The binder, a nanobody, covers a largely hydrophobic patch formed by two helical stretches of its target, an ArpU family phage packaging/lysis transcriptional regulator from Bacillaceae. Charged residues and flanking loops line the rim.

Target sequence: MLSYLNKQLSKKERKSVIRYMTQYRNLDAIIRSKQMDLLPSHTVDYEEKPSQSVRNFHSEAETFAINVDEIEQYRRVKSRLDIVYDSIKPLQRTIWNESFIDGRYDVDIQVDNDISKRTYYREKNELICIVAECLGFGTN

Starting nanobody: DVQLQASGGGSVQAGGSLRLSCVASQNVLSLLVMGWYRQVPGSQRERVALIFKNGALIAGSVEGRFTISRDNAKNSIYLQMNNLKPEDSAVYYCRALLGSYYWGQGTQVTVSS

Structure prediction before any mutation:
Amino acid sequence: MLSYLNKQLSKKERKSVIRYMTQYRNLDAIIRSKQMDLLPSHTVDYEEKPSQSVRNFHSEAETFAINVDEIEQYRRVKSRLDIVYDSIKPLQRTIWNESFIDGRYDVDIQVDNDISKRTYYREKNELICIVAECLGFGTN
Amino acid sequence: DVQLQASGGGSVQAGGSLRLSCVASQNVLSLLVMGWYRQVPGSQRERVALIFKNGALIAGSVEGRFTISRDNAKNSIYLQMNNLKPEDSAVYYCRALLGSYYWGQGTQVTVSS
Repeated sequence: MLSYLNKQLSKKERKSVIRYMTQYRNLDAIIRSKQMDLLPSHTVDYEEKPSQSVRNFHSEAETFAINVDEIEQYRRVKSRLDIVYDSIKPLQRTIWNESFIDGRYDVDIQVDNDISKRTYYREKNELICIVAECLGFGTN
Repeated sequence: DVQLQASGGGSVQAGGSLRLSCVASQNVLSLLVMGWYRQVPGSQRERVALIFKNGALIAGSVEGRFTISRDNAKNSIYLQMNNLKPEDSAVYYCRALLGSYYWGQGTQVTVSS
């Protein structure tokens, strides 16, 4: 086991890392969906009477800026995960696809790939550590 | 275990440049992630830059000023630091994720106004 990971990564942080790994193939669709949610608001909110429009515009501009910031956060996560995915060992990529994304039982992956329990969990834990580091979790 | 030696720190005026080097005792080509971190006494270590087989990440606070690179023939990574600011003053550490839990010895960077 990577002992430094256990001391650096909180339970909440570990859940977040696993959630991003699980969502990896959906990130582009999530980003696109959030972008589409911005478009209809601009058309519907067209001002016809200017009386309180400046205060309303600032509120709408603040909501728009918050939503744009969220989209950029997902884009940063996607970019970092792409680098990791392309850089990890073949077995680690198999574990990412089959365990985290596809939700297969660990024992079935071990059997299908002729991998010992010790090797499988060593590689799985190392994978989580690498992703955590790249997403900025677990800093001392 | 992989042993790491960081060097290249020193004192420099604001706006100056330094190049940090980190030499690994083992073949770094087998390492997935290497990088640079920094720490000011009393604060948490800050991730500065990471280098992967196929890419690199730079912290937002130093983007455009710092560059990380790798020389596989010399088993080394480098941090080129340009346009240094006083807030960049810290002890800089290098780290390899695979095969080592050891933080390399730090190298002090001091930037004076």

Numbering is sequential along each chain, without an antibody scheme. At the start, the binder's CDR2 lies against the target's I83, V84, S87 and C134, while CDR1 and CDR3 meet its I130. The binder's Y37, R47 and R95 make polar contacts with the target's E133.

All structures and outcomes here are computed, and none has been tested experimentally. Each candidate changes the best design so far, called the reference, and is compared with it.

## Candidate 1

F52Q/L97W is expected to be a much weaker binder. In the reference, F52 of CDR2 covers the target's I83, V84, S87 and C134, and L97 of CDR3 touches its I130. The candidate has no reliable pose. Either a polar amide on the hydrophobic patch or a bulky indole at 97 could be responsible.

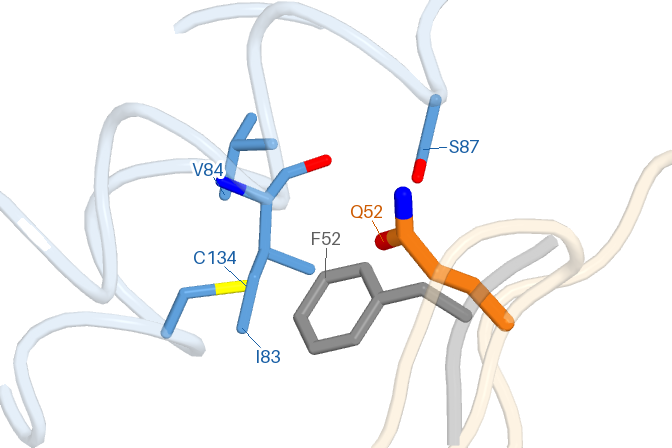
F52Q laid onto the reference pose near the target's I83, V84, S87 and C134, with the old side chain gray, the new one orange and target residues blue. The close-ups each come from a single predicted structure, whose polar contacts are dashed; the discussion ignores those that don't recur across predictions.

## Candidate 2

F52W alone brings a large predicted loss, again without a dependable pose. Tryptophan keeps the aromatic character, so the space between the target's V84 and C134 is probably too small for it.

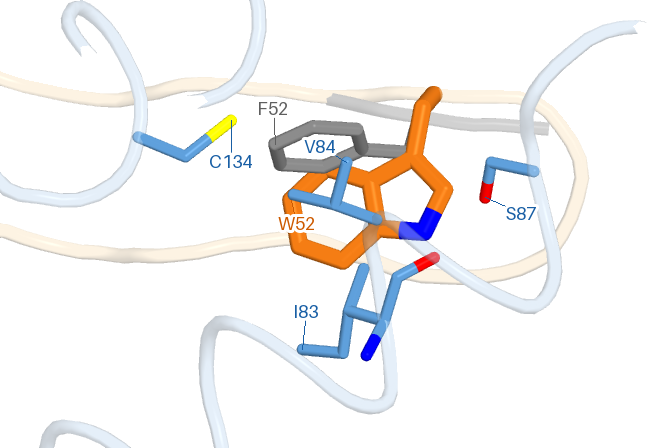
F52W laid onto the reference pose, with the target's I83, V84, S87 and C134.

## Candidate 3

L57A/Y101L is predicted to diminish binding sharply. L57 of CDR2 rested against the target's R80 and C134, and Y101 of CDR3 against its L2. Both replacements are smaller and may leave gaps, but the pose is too uncertain to tell which matters.

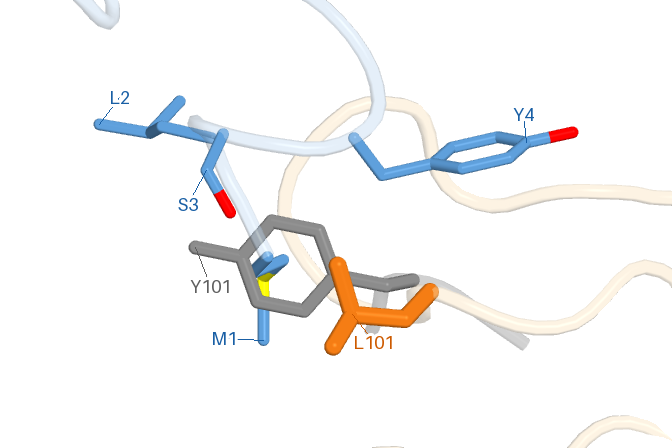
Y101L beside the target's M1, L2, S3 and Y4.

## Candidate 4

R95H/L97I, both in CDR3, leaves predicted binding about the same. H95 replaces arginine's salt bridge to the target's E133 with a hydrogen bond, while I97 keeps the contact with the target's I130 and also reaches E133. That salt bridge appears replaceable in this pairing, but the reference stays.

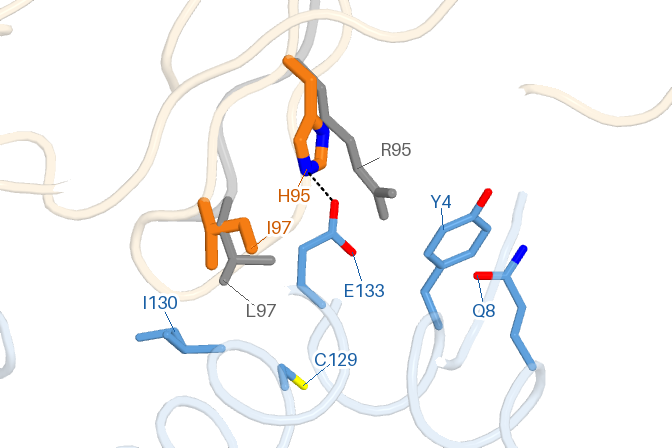
R95H and L97I with the target's Y4, C129, I130 and E133.

## Candidate 5

With K53R/L97T, no clear change in binding is predicted. In CDR2, R53 keeps lysine's contact with the target's S87 and adds hydrogen bonds to the backbone of D86 and S87, but nears the target's like-charged R93. As the pose shifts, T97 leaves the target's I130 for C129 and a hydrogen bond to E133. The benefits and costs may cancel.

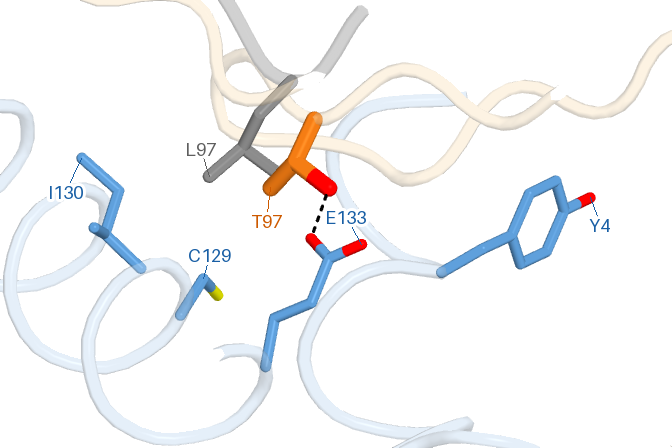
L97T among the target's Y4, C129, I130 and E133.

## Candidate 6

Y101E is expected to be a weaker binder. The ring that touched the target's L2 gives way to a carboxylate, and no trustworthy pose emerges. Lost hydrophobic contact or repulsion from the target's acidic E133 could explain this.

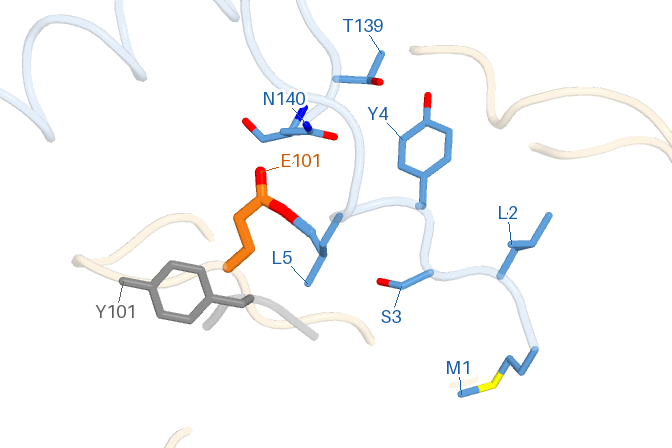
Y101E with the target's M1 to L5, T139 and N140.

## Candidate 7

L98R, in CDR3, is predicted to boost binding and becomes the reference. Leucine lay against the target's E126, yet arginine holds no lasting contact. Instead the pose shifts: the binder's L32 reaches the target's E126 and R47 reaches its T139, while F52 leaves its S87. A positive charge may suit this acidic neighborhood, though no salt bridge supports that idea.

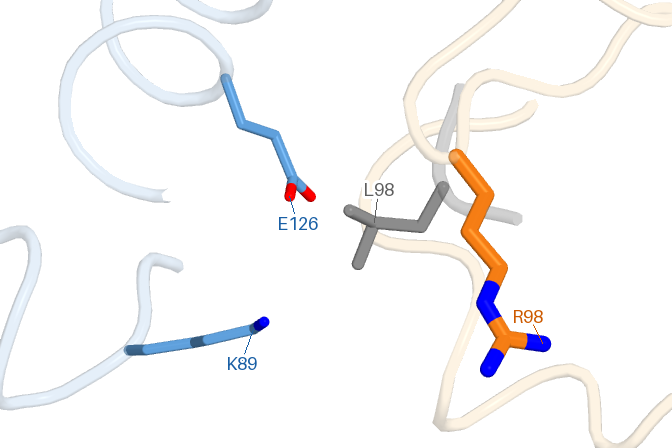
L98R near the target's K89 and E126.

## Candidate 8

Y101F makes little difference to predicted binding. In the shifted pose, tyrosine only grazes the target's K7, C129 and E133. Phenylalanine settles against the latter two, while the binder's L97 loses its contact with C129. The hydroxyl seems dispensable, but the change is not kept.

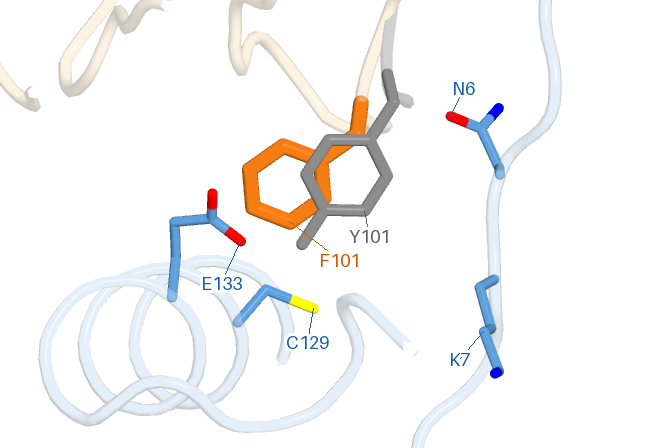
Y101F with the target's N6, K7, C129 and E133.

## Candidate 9

L32Q/F52L gives a large predicted gain, and both changes are carried forward. In CDR1, Q32 keeps leucine's contacts with the target's K89 and I130, gives up E126 and hydrogen bonds to Q92. L52 retains the target's V84 and C134 and trades I83 for S87.

Nearby, the binder's V33 now meets the target's I130, L50 meets its C134, and R47 hydrogen bonds to the backbone of its G136. A smaller residue at 52 may let the surfaces close up while glutamine suits the polar rim, but their shares cannot be separated.

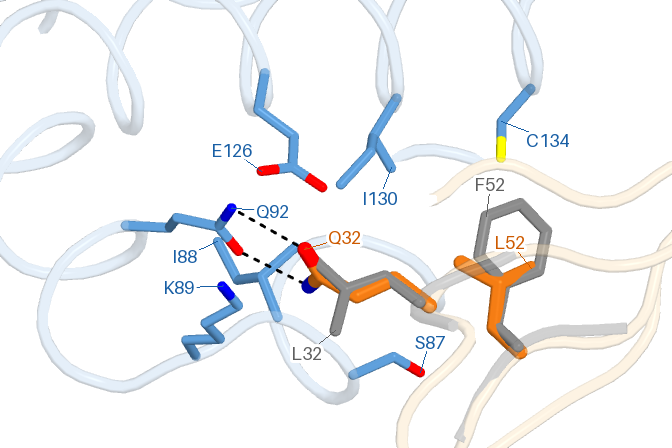
F52L and L32Q with the target's S87, K89, Q92, I130 and C134.

## Candidate 10

L52F/L57F is expected to be a far weaker binder. F52 swaps the target's S87 for I130, and F57 adds I83 to its contacts with R80 and C134. However, the binder's V33, L50 and N54 lose packing against the target's I130, C134 and D86, respectively. The rings plausibly prop the interface open.

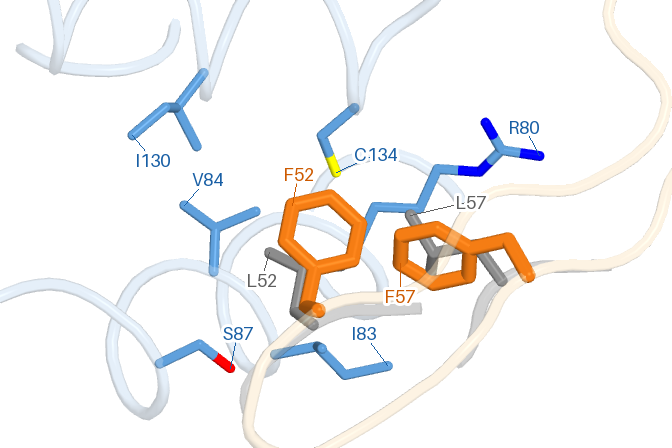
L52F and L57F with the target's R80, I83, V84, S87, I130 and C134.

## Candidate 11

For L52F/Y101D, the result is a predicted loss. F52 adds a contact with the target's I83, but the binder's L50 and N54 again lose their packing. D101 only brushes the target's N6, which Y101 held through packing and a backbone hydrogen bond. Either change could contribute.

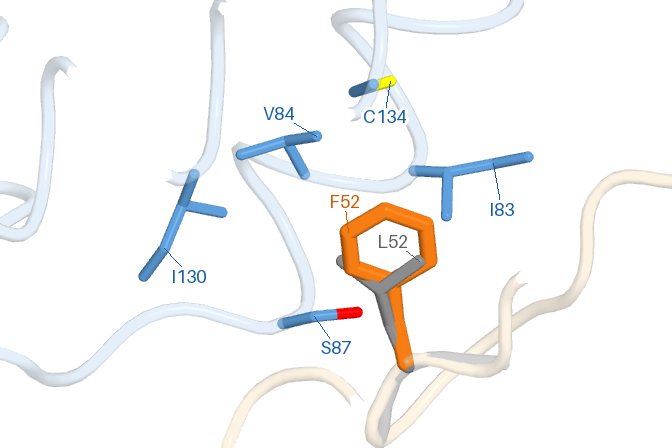
L52F against the target's I83, V84, S87, I130 and C134.

## Candidate 12

L52D is predicted to diminish binding greatly, and no reliable pose remains. Aspartate is close to leucine in shape, so the likely cost is burying a charge against the target's V84 and C134.

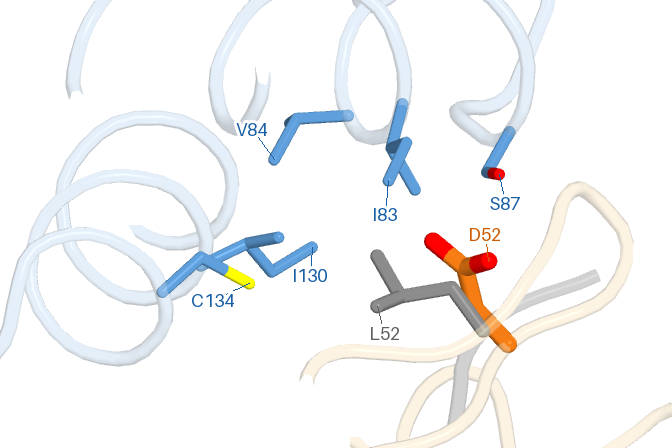
L52D laid onto the reference pose, with the target's I83, V84, S87, I130 and C134.

## Candidate 13

S100Y/Y102F, in CDR3, is expected to bind about as well as the reference. S100 skimmed the target's M1 and N6, whereas Y100 finds no stable partner. F102 gains a contact with the target's L5 that tyrosine lacked. These peripheral contacts seem to count for little, and neither change is kept.

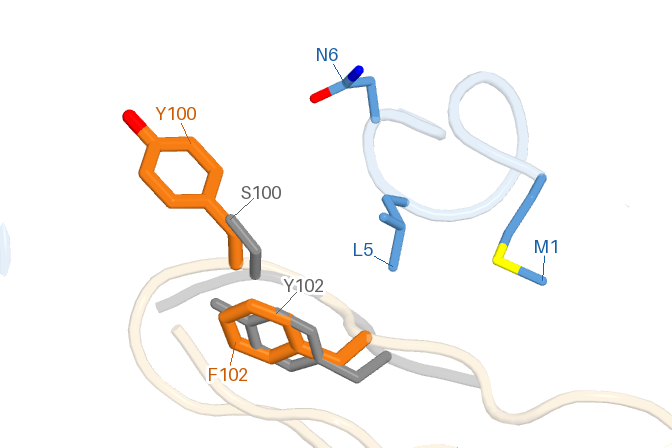
S100Y and Y102F near the target's M1, L5 and N6.

## Candidate 14

L57I/G99P is expected to be a stronger binder and becomes the reference. I57 touches the target's R80 and C134, just as leucine did. In CDR3, proline has no backbone NH and loses glycine's hydrogen bond to the target's E126, while the binder's L97 gains contact with E133. These contacts do not clearly explain the outcome.

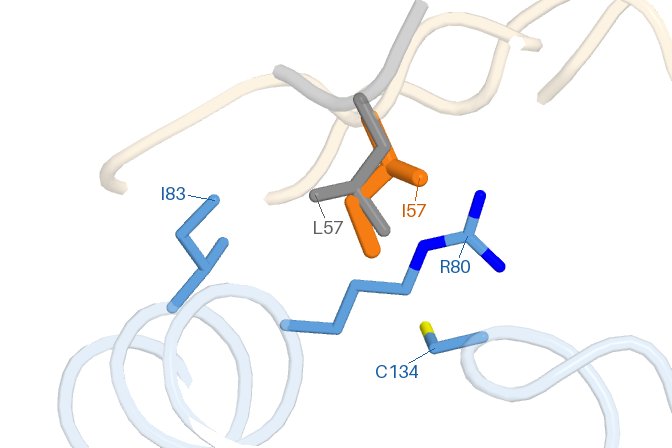
L57I with the target's R80, I83 and C134.

## Candidate 15

P99G leaves predicted binding essentially level, so proline stays. The backbone hydrogen bond to the target's E126 returns, and the binder's L97 loses its contact with E133. Since undoing the proline costs little, L57I probably supplied the preceding gain, perhaps through a better fit of its branched side chain.

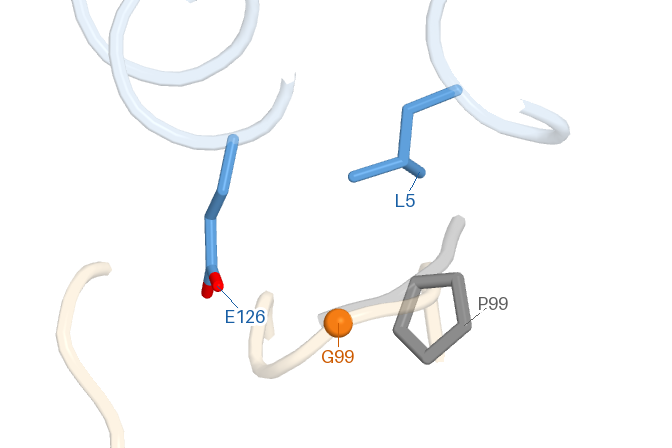
P99G near the target's L5 and E126, with the old binder laid onto the new pose.

## Candidate 16

S100R is predicted to be neutral for binding. Neither serine nor arginine engages the target consistently, which suggests an exposed position with little to offer.

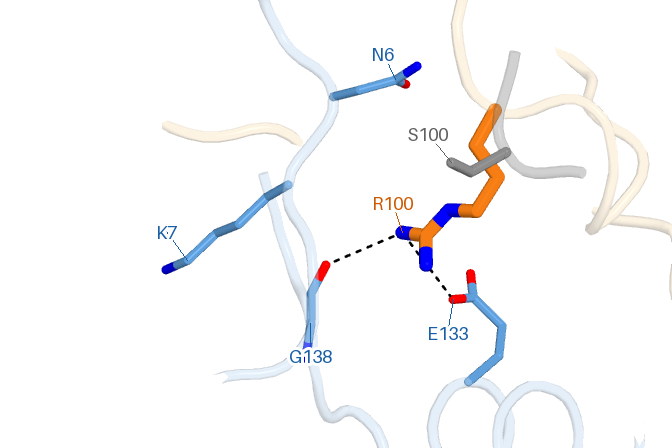
S100R with the target's N6, K7, E133 and G138.

## Candidate 17

L52F/G55K, both in CDR2, produces a steep predicted loss. F52 touches the same target residues as leucine, and K55 leans on the target's I83, which glycine only grazed. Between them, the binder's N54 loses its hydrogen bonds to the target's D86 and S87. The ring's bulk or the loss of a flexible glycine may distort the loop.

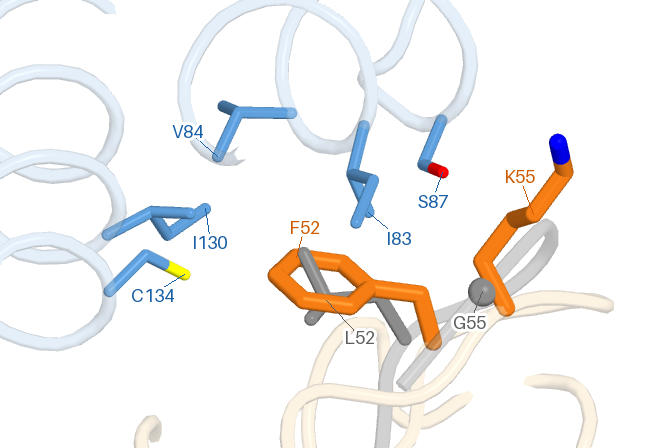
L52F and G55K with the target's I83, V84, S87, I130 and C134.

## Candidate 18

Y101F, on this reference, yields no appreciable predicted gain or loss. Tyrosine made only glancing contact with the target's M1, while phenylalanine lies against its N6. Either ring appears acceptable, and the reference stands.

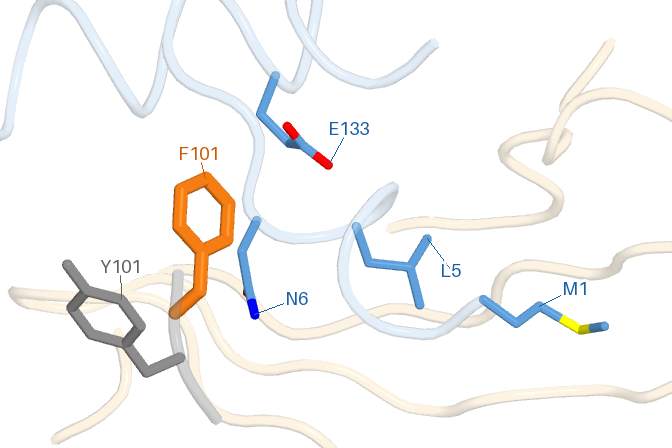
Y101F with the target's M1, L5, N6 and E133.

## What the predictions favor

The best design is candidate 14, carrying L32Q/F52L/L57I/L98R/G99P. Its interface is modelled with confidence, and it is expected to be a much stronger binder than the start.

Final nanobody: DVQLQASGGGSVQAGGSLRLSCVASQNVLSLQVMGWYRQVPGSQRERVALILKNGAIIAGSVEGRFTISRDNAKNSIYLQMNNLKPEDSAVYYCRALRPSYYWGQGTQVTVSS

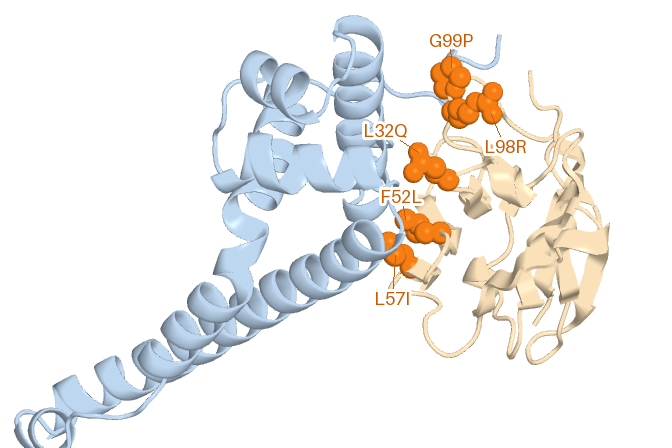
The final complex, with the target pale blue, the binder pale orange and the side chains that differ from the start as orange spheres.

The predictions favor medium-sized aliphatic side chains over the target's hydrophobic patch. Leucine at binder position 52 covers the target's I83, V84, S87 and C134, and isoleucine at 57 meets its R80 and C134. The binder's V33, L50 and L97 extend this cover across the target's I130 and C134.

Polar groups suit the rim. The binder's Q32 bonds to the target's Q92, and N54 to its D86 and S87. Framework residues Y37 and R47 hold the target's E133, with R47 also bonding to the loop beyond it. Arginine is preferred to leucine at binder position 98 despite having no steady partner, while the changes tried at 99, 100 and 102 appear to matter little.

The predictions disfavor tryptophan or aspartate at 52, and every candidate that put glutamine there or restored phenylalanine also fared worse, though always alongside another change. At 101, they favor keeping an aromatic ring and avoiding an acid. Above all, a larger side chain is a poor trade if it costs its neighbors their contacts.